# Ranking nanobody variants against ApaG

The target is Protein ApaG from Alphaproteobacteria.

Target sequence: MDTVMSYEATTHAIVVEVTPFFLDDESDPEDHRYVWAYQVRIENQRGGTVQLLRRSWRITDALGRTHEIDGDGVVGEQPMIAPGDCFEYTSGAPLATPSGLMQGSYTMADHDGRPFEVTIPAFSLDSPYEARLVN

Starting nanobody, numbered sequentially along the chain: QVQLVESGGGLVQAGGSLRLSCAASGFIFGLIIIAWFRRAPGKEREFVAAITASRSITFYTDSVKGRFTISRDHAKNTVSLQMNSLRPEDTAVYYCATTAGIDSFDYWGQGTRVTVSA

Predicted complex (target, then binder):
């Protein structure tokens, strides 16, 4: 039975869960295009509201090349997340290789406006097209 | 060059239904995800639902699961959000958006207003 892997990290009582999905129908291996969706859930277990200010990602492809992406917010928003609440979104990741790794962090502000970093758990981008080696 | 136009909003009684549509004009190269977001008065925009370009996978925020259905019609170049069992807390401006990149949405519609009365 197919089981979708979820990856989780907790930093400063902020829980980040990421669930990747390979999108075979959006992919075209002949054009070196491999696409995943990933669903992110961010839960605030702190006593005060936090605001997501920036995201930072590091993507490593199957050839070991690393690319970094930084930007304000996520999905066009800098969400405020109240105590006990969650923010979730889904986005896409295109790669030129049939596998890779994503990892990163959010920069958040606490209720006093003080910044702190929240870890995004490292997760693998796997596909049925990735090369496999015998041990 | 690409425009997204939402329609189908309006006033509805709690427990009722609405169907929102998002029509795209022009071609969206590298399209991966089409999503609906909503913004209630005085609140931040929040994710509602998403569908992959091929319609292979759908995603829903917990508060709408079982009540809302996202779908896509390639022939009409539209994405729809069927909203059933509406509640007053679903009152918001609903936006469609598309992404071809990491954590960014490249195109957004102007929004369509949904008001759910008690």
């Amino acid at each position: 039975m197919d089981t979708v892997m979820s990856y989780e990290a907790t930093t400063h009582a902020i829980v980040v869960e990421v669930t990747p999905f390979f999108l075979d129908d959006e992919s075209d291996p002949e054009d070196h295009r491999y696409v995943w969706a990933y669903q992110v859930r961010i839960e605030n277990q702190r006593g005060g509201t936090v605001q997501l200010l920036r995201r930072s990602w590091r993507i490593t492809d199957a050839l070991g090349r690393t690319h970094e992406i930084d930007g304000d917010g996520v999905v066009g928003e800098q969400p405020m997340i109240a105590p006990g609440d969650c923010f979730e979104y889904t986005s896409g990741a295109p790669l030129a290789t049939p596998s890779g790794l994503m990892q990163g962090s959010y920069t958040m502000a606490d209720h006093d406006g003080r910044p702190f970093e929240v870890t995004i758990p490292a997760f693998s981008l796997d596909s049925p097209y990735e090369a496999r080696l015998v041990n | 060059q690409v425009q997204l136009v939402e329609s189908g909003g309006g006033l509805v009684q709690a427990g009722g239904s609405l169907r929102l549509s998002c029509a795209a004009s022009g071609f969206i190269f590298g399209l991966i995800i089409i999503a609906w977001f909503r913004r209630a008065p005085g609140k931040e925009r929040e994710f509602v639902a998403a569908i992959t370009a091929s319609r292979s996978i759908t995603f829903y925020t917990d508060s709408v699961k079982g009540r809302f259905t996202i779908s896509r019609d390639h022939a009409k170049n539209t994405v729809s959000l069927q909203m059933n069992s509406l509640r007053p807390e679903d009152t918001a401006v609903y936006y469609c958006a598309t992404t071809a990149g990491i954590d960014s949405f490249d195109y957004w519609g102007q929004g369509t207003r949904v008001t759910v009365s008690a």

Every structure and every effect on binding described here is a computed prediction, not a measurement.

## Round 1: I32->L + R55->K + D103->N

Q: Does this combination favour or disfavour binding?

A: It strongly disfavours predicted binding, so the start remains the running best. There, CDR3 residue D103 hydrogen-bonds to target Y38, W57 and Y89, CDR1 residue I32 rests on target V35, G92 and P94, and CDR2 residue R55 grazes target E26. Asparagine removes the aspartate's charge, but the variant cannot be placed reliably, and the edits' effects cannot be separated.

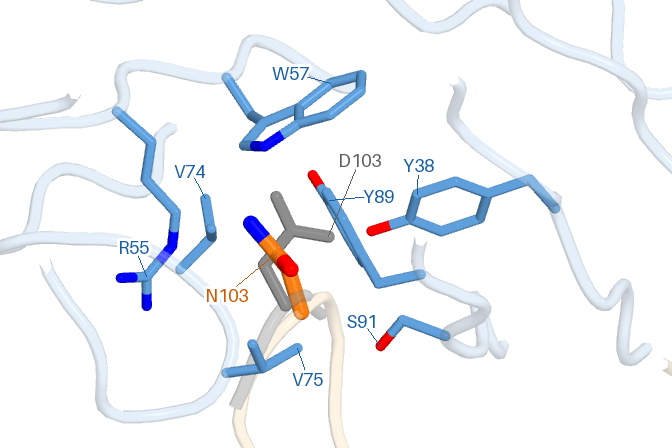
Binder D103->N near target Y38, R55, W57 and Y89, with the old side chain gray, the new one orange and target residues blue. The close-ups each come from a single predicted structure, whose polar contacts are dashed; some don't hold up in repeat predictions, and the text doesn't count them.

## Round 2: G30->A + S54->G + D103->E

Q: Is binding better after these edits, or not?

A: No, it is predicted to be worse. Glycine removes the hydroxyl of binder S54, a hydrogen-bond partner of target E26, and alanine adds a methyl near target R33. Glutamate keeps the charge of binder D103 but may be too long for its site. Without a dependable model of the complex, these remain possibilities.

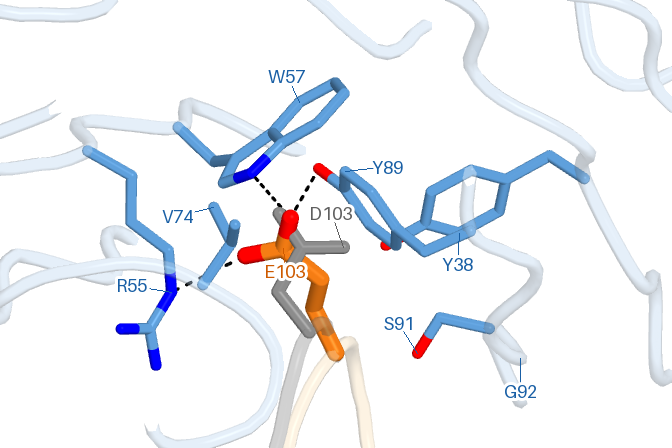
Binder D103->E near target Y38, R55, W57 and S91.

## Round 3: T99->L

Q: Is this a stronger binder than the running best, or a weaker one?

A: A stronger one, by prediction, and T99->L is carried forward. In CDR3, threonine only brushes target S91 and G92, whereas leucine settles against them. The longer nonpolar side chain probably fills space over these small strand residues. Other contacts shift too: binder I102 reaches target H67, and binder G101 loses its backbone hydrogen bond to target S91.

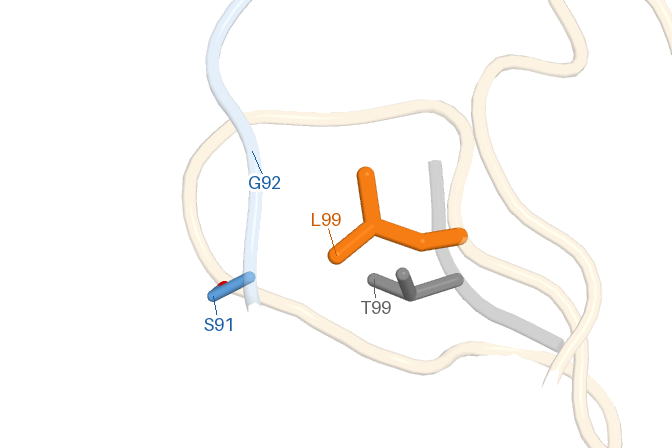
Binder T99->L beside target S91 and G92.

## Round 4: A100->F + D103->F + S104->L

Q: How does this variant fare against the running best?

A: Far worse in the prediction. Binder D103 now hydrogen-bonds to target Y38, W57 and S91 and forms a salt bridge with target R55. A phenyl ring can do neither. Enlarging the lightly engaged binder A100 and S104 may also crowd CDR3, though the variant's placement is too uncertain to tell.

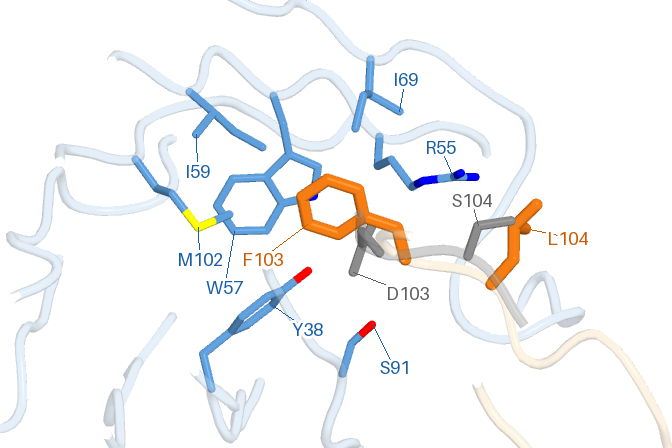
Binder D103->F + S104->L near target Y38, R55, W57 and S91.

## Round 5: F59->V + I102->V + F105->G

Q: Is this variant worth synthesizing if the goal is tighter binding?

A: No, it is expected to bind far worse. Binder F59 covers target F21, A37, Q39 and T90, binder I102 lies in a patch including target I59, I69 and A93, and binder F105 meets target V75. Each edit shrinks a hydrophobic side chain, so lost packing is a plausible cause, although no reliable bound structure emerges.

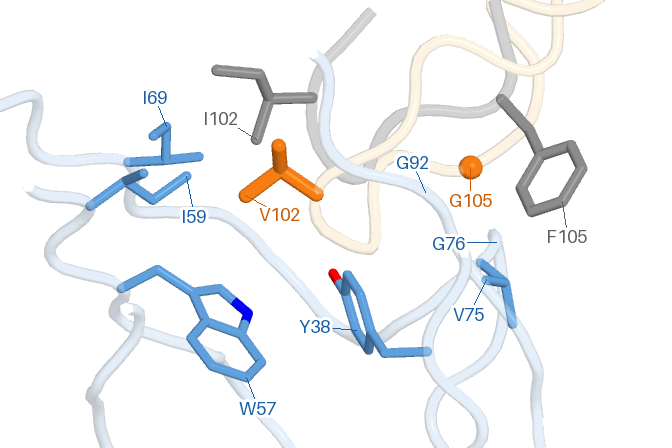
Binder I102->V + F105->G near target I59, I69 and V75.

## Round 6: A100->F + G101->N + D103->Y

Q: How do these edits alter recognition of the target?

A: Predicted recognition worsens sharply. Binder A100 and G101 only skim the surface near target P94, and both grow larger. Tyrosine offers a hydroxyl, but it is bulky and cannot replace binder D103's salt bridge to target R55. No convincing binding arrangement is found to show which change matters.

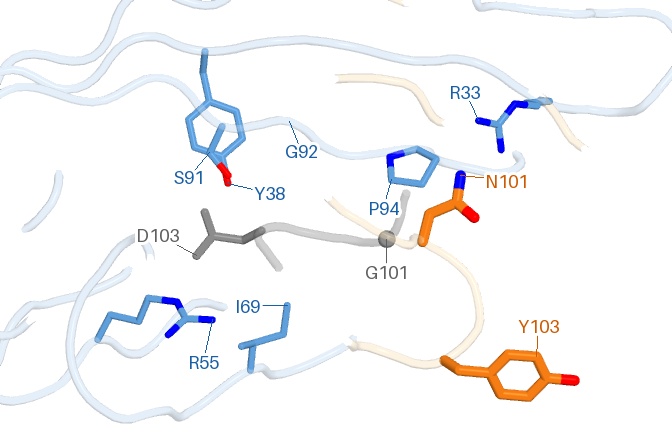
Binder D103->Y + G101->N, laid onto the earlier design's pose, near target Y38, R55, G92 and P94.

## Round 7: I32->L

Q: Does this edit alone favour or disfavour binding?

A: It strongly disfavours modelled binding. Binder I32 sits against target V35 and P94, and with leucine the nanobody has no well-defined position on the target. The two side chains are equal in size and similarly hydrophobic, which suggests that the site depends on where the chain branches.

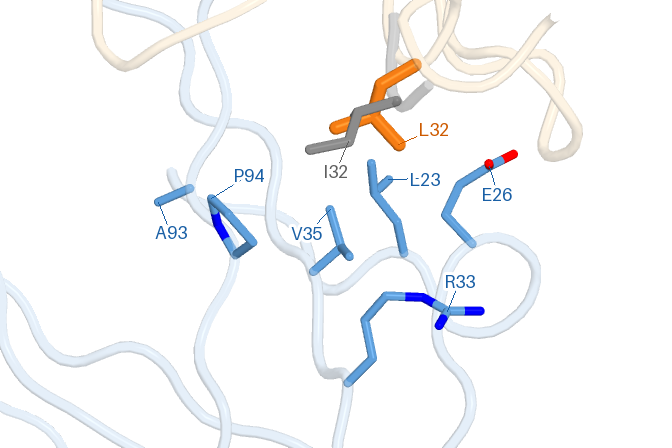
Binder I32->L near target V35, A93 and P94.

## Round 8: R55->G + I57->R + F105->Y

Q: Is binding better after these edits, or not?

A: Yes, it is predicted to be far better, and all three join the running best. Binder Y105 keeps the contact with target V75 and adds a hydrogen bond to the backbone of target T90. Binder R57 spans target F21 and L23, where isoleucine reaches only L23. Binder G55 gives up just a faint contact with target E26. The extra bond and longer reach may both help, but neither is isolated.

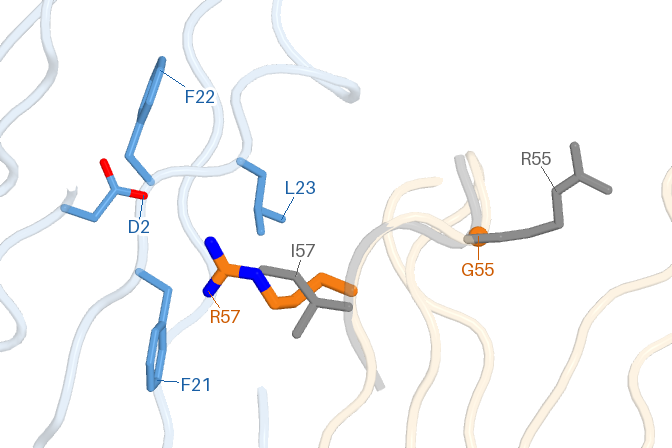
Binder I57->R + R55->G near target F21, F22 and L23.

## Round 9: I33->N

Q: Which better describes this variant, a stronger binder or a weaker one?

A: A far weaker one, as computed. CDR1 residue I33 only grazes target A37 and T90 to G92, and asparagine makes no lasting contact. However, binder I32 also loses target V35 and P94, and binder L99 loses target G92. A hydrophobic residue here may hold these neighbours in place.

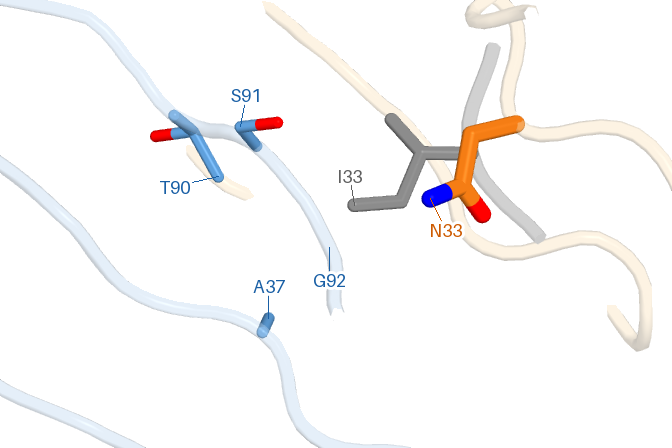
Binder I33->N near target A37, T90, S91 and G92.

## Round 10: L31->H + L99->T

Q: How does this variant fare against the running best?

A: It is predicted to fare far worse. Threonine at binder 99 again falls short of close packing with target S91 and G92, consistent with round 3. Histidine at binder 31 loses a slight contact with target E26 and may add to the cost.

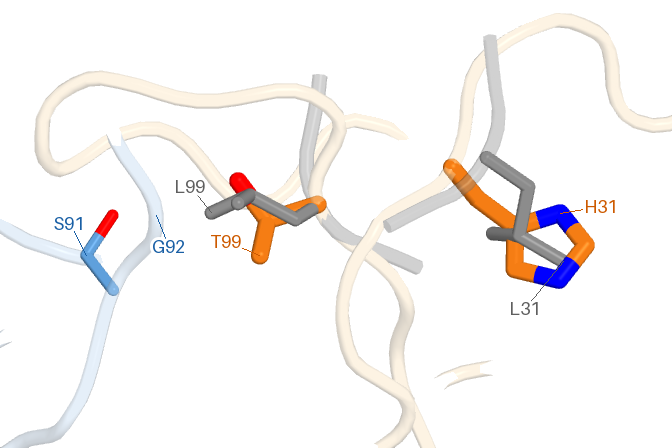
Binder L99->T + L31->H, shown with target S91 and G92.

## Round 11: L99->I + I102->P

Q: Is this variant worth making for tighter binding?

A: No, its predicted binding is far worse. Binder I99 keeps target S91 but loses G92. Binder P102 keeps target I69 and A93 but loses W57, I59 and a backbone hydrogen bond to target R55. Proline's short reach and constrained backbone may suit this loop poorly, though either edit could contribute.

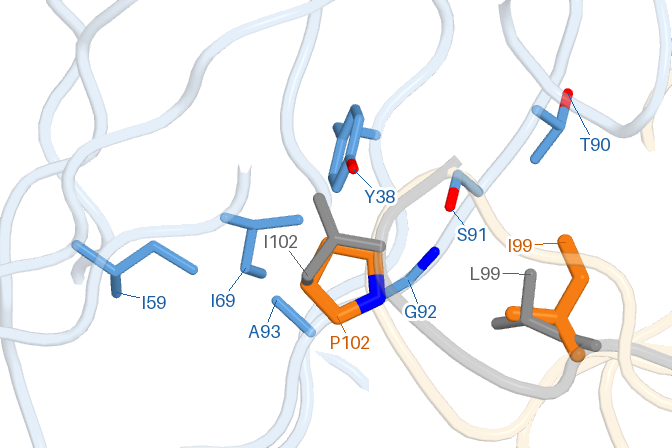
Binder I102->P + L99->I near target I59, I69, S91 and G92.

## Round 12: G55->R + S56->G

Q: What do these CDR2 edits do to recognition?

A: Modelled recognition becomes much worse. The restored binder R55 contacts target D25 and E26, but glycine removes binder S56's hydrogen bond and packing with target D25. Binder R57 also slips off target L23. The serine may anchor the loop, or glycine at 55 may ease its turn.

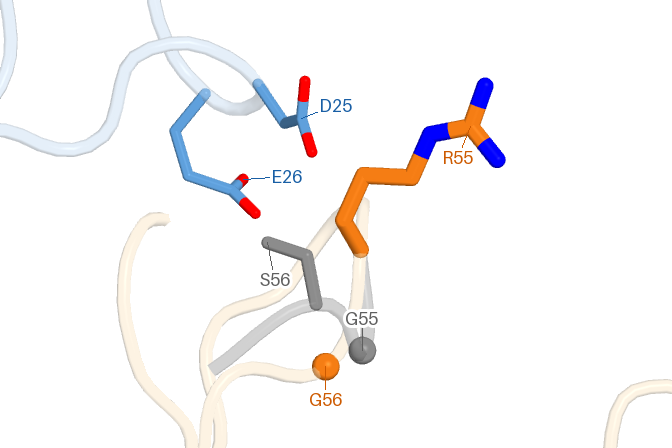
Binder S56->G + G55->R near target D25 and E26.

## Round 13: I33->L + G101->R

Q: Does this pair favour or disfavour binding?

A: It favours predicted binding, and both edits are carried forward. Binder L33 presses against target S91, which isoleucine only brushes, and unlike asparagine it keeps the position hydrophobic. Binder R101 makes just a glancing contact with target G92. The contacts point toward the leucine, but neither edit is tested alone.

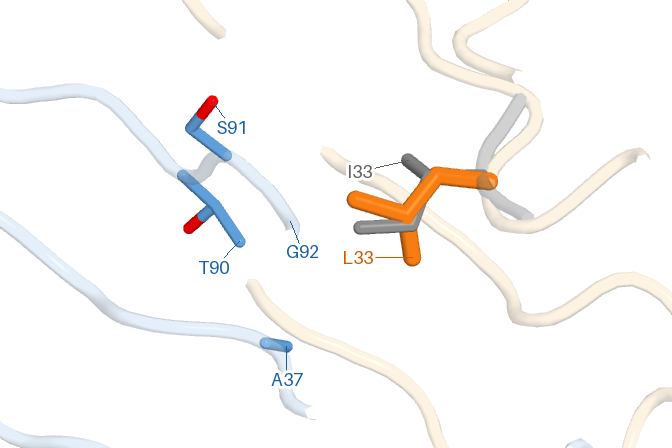
Binder I33->L near target A37, T90, S91 and G92.

## Round 14: D103->F

Q: Is this variant stronger or weaker than the running best?

A: Far weaker, by prediction. Phenylalanine finds hydrophobic partners in target W57, I59 and I69, but forfeits the hydrogen bonds to target Y38, W57 and S91 and the salt bridge with target R55. Backbone bonds to target R55 and G92 go too. Nonpolar packing apparently cannot replace this polar network.

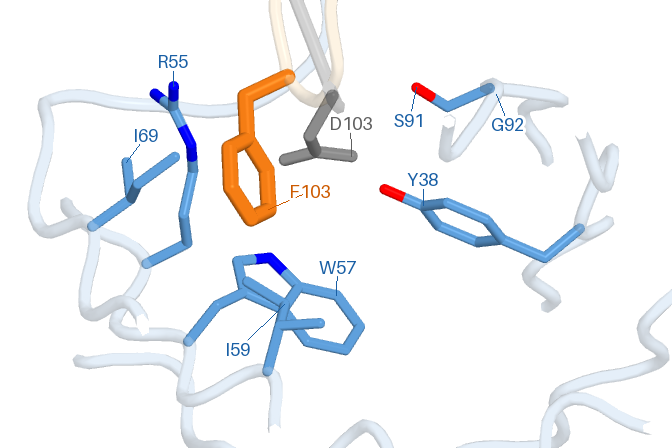
Binder D103->F near target Y38, R55, W57, I59 and I69.

## Round 15: G30->N + A53->G

Q: How does this pair fare beside the running best?

A: About equally in the prediction, so the running best stays. Binder N30 keeps the backbone hydrogen bond to target R33 and adds packing there, while binder G53 keeps the backbone bond to target E26. These bonds need no particular side chain, which may explain the tolerance.

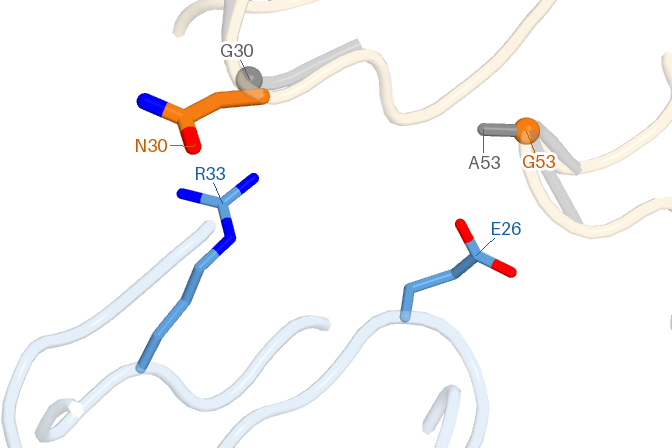
Binder G30->N + A53->G near target E26 and R33.

## Round 16: S54->N + I102->L + Y105->N

Q: Would this variant be worth synthesizing for tighter binding?

A: No, it is expected to bind far worse. Binder N54 still hydrogen-bonds to target E26. Binder L102 holds target I59 and I69 but loses A93 and P94, and binder N105 bonds to the backbone of target G76 instead of T90. Framework R39 loses its salt bridge with target E77. New hydrogen bonds also appear, so the contacts only partly explain the drop.

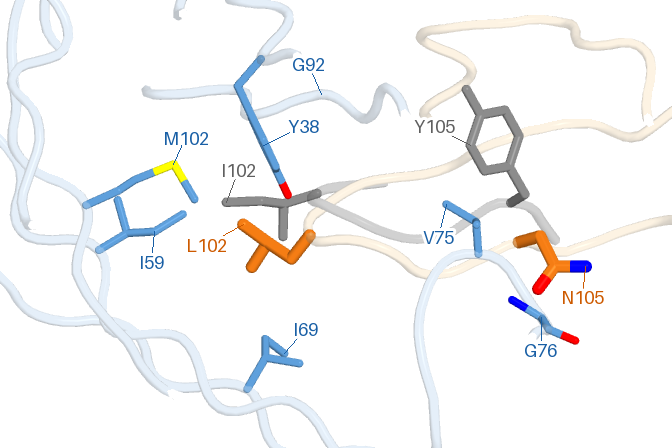
Binder I102->L + Y105->N near target I59, I69, V75 and G76.

## Round 17: A53->I + F59->L

Q: How does this pair alter recognition of the target?

A: Predicted recognition worsens. Binder L59 retains target F21 but loses A37, Q39 and T90, probably because it lacks the breadth of an aromatic ring. Binder I53 trades a backbone hydrogen bond to target E26 for packing. Either loss could matter.

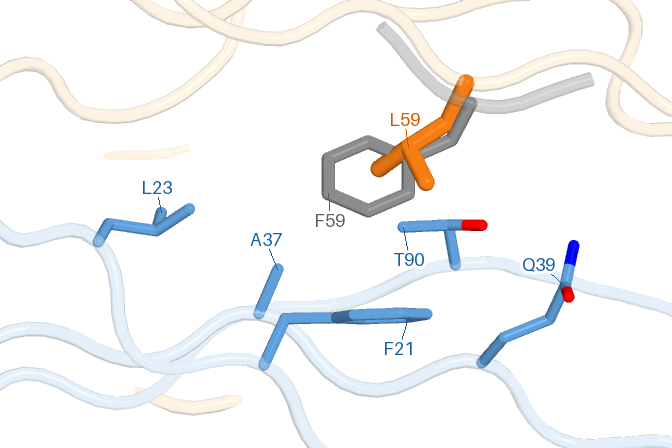
Binder F59->L near target F21, A37, Q39 and T90.

## What ApaG wants from a binder

The best design overall is the round 13 variant, predicted to bind far better than the start. It carries I33->L + R55->G + I57->R + T99->L + G101->R + F105->Y.

Final sequence: QVQLVESGGGLVQAGGSLRLSCAASGFIFGLILIAWFRRAPGKEREFVAAITASGSRTFYTDSVKGRFTISRDHAKNTVSLQMNSLRPEDTAVYYCATLARIDSYDYWGQGTRVTVSA

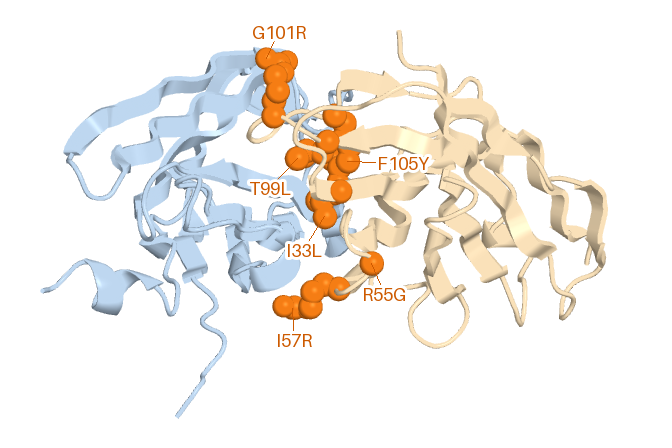
The whole final complex, with the target pale blue, the binder pale orange and side chains that differ from the start as orange spheres.

In CDR3, the predictions favour aspartate at 103, bonded to target Y38, R55, W57 and S91. Around it they favour leucine at 99 over target S91 and G92. Combined edits also support isoleucine at 102 against target I59, I69, A93 and P94, and tyrosine at 105 against target V75 and T90.

In CDR1, they favour isoleucine at 32 against target V35 and P94, with an aliphatic residue at 33. In CDR2, where all the evidence comes from combined edits, they favour serines at 54 and 56 for target E26 and D25, glycine between them, and arginine at 57 and phenylalanine at 59 over the surface around target F21. Framework R39 and R45 pair with target E77, though neither is varied.

The predictions argue against a bulky ring at binder 103, asparagine at 33 and trimming the hydrophobic contacts. They also warn against assuming that isoleucine and leucine are interchangeable, since that swap alone at binder 32 sharply lowers predicted binding.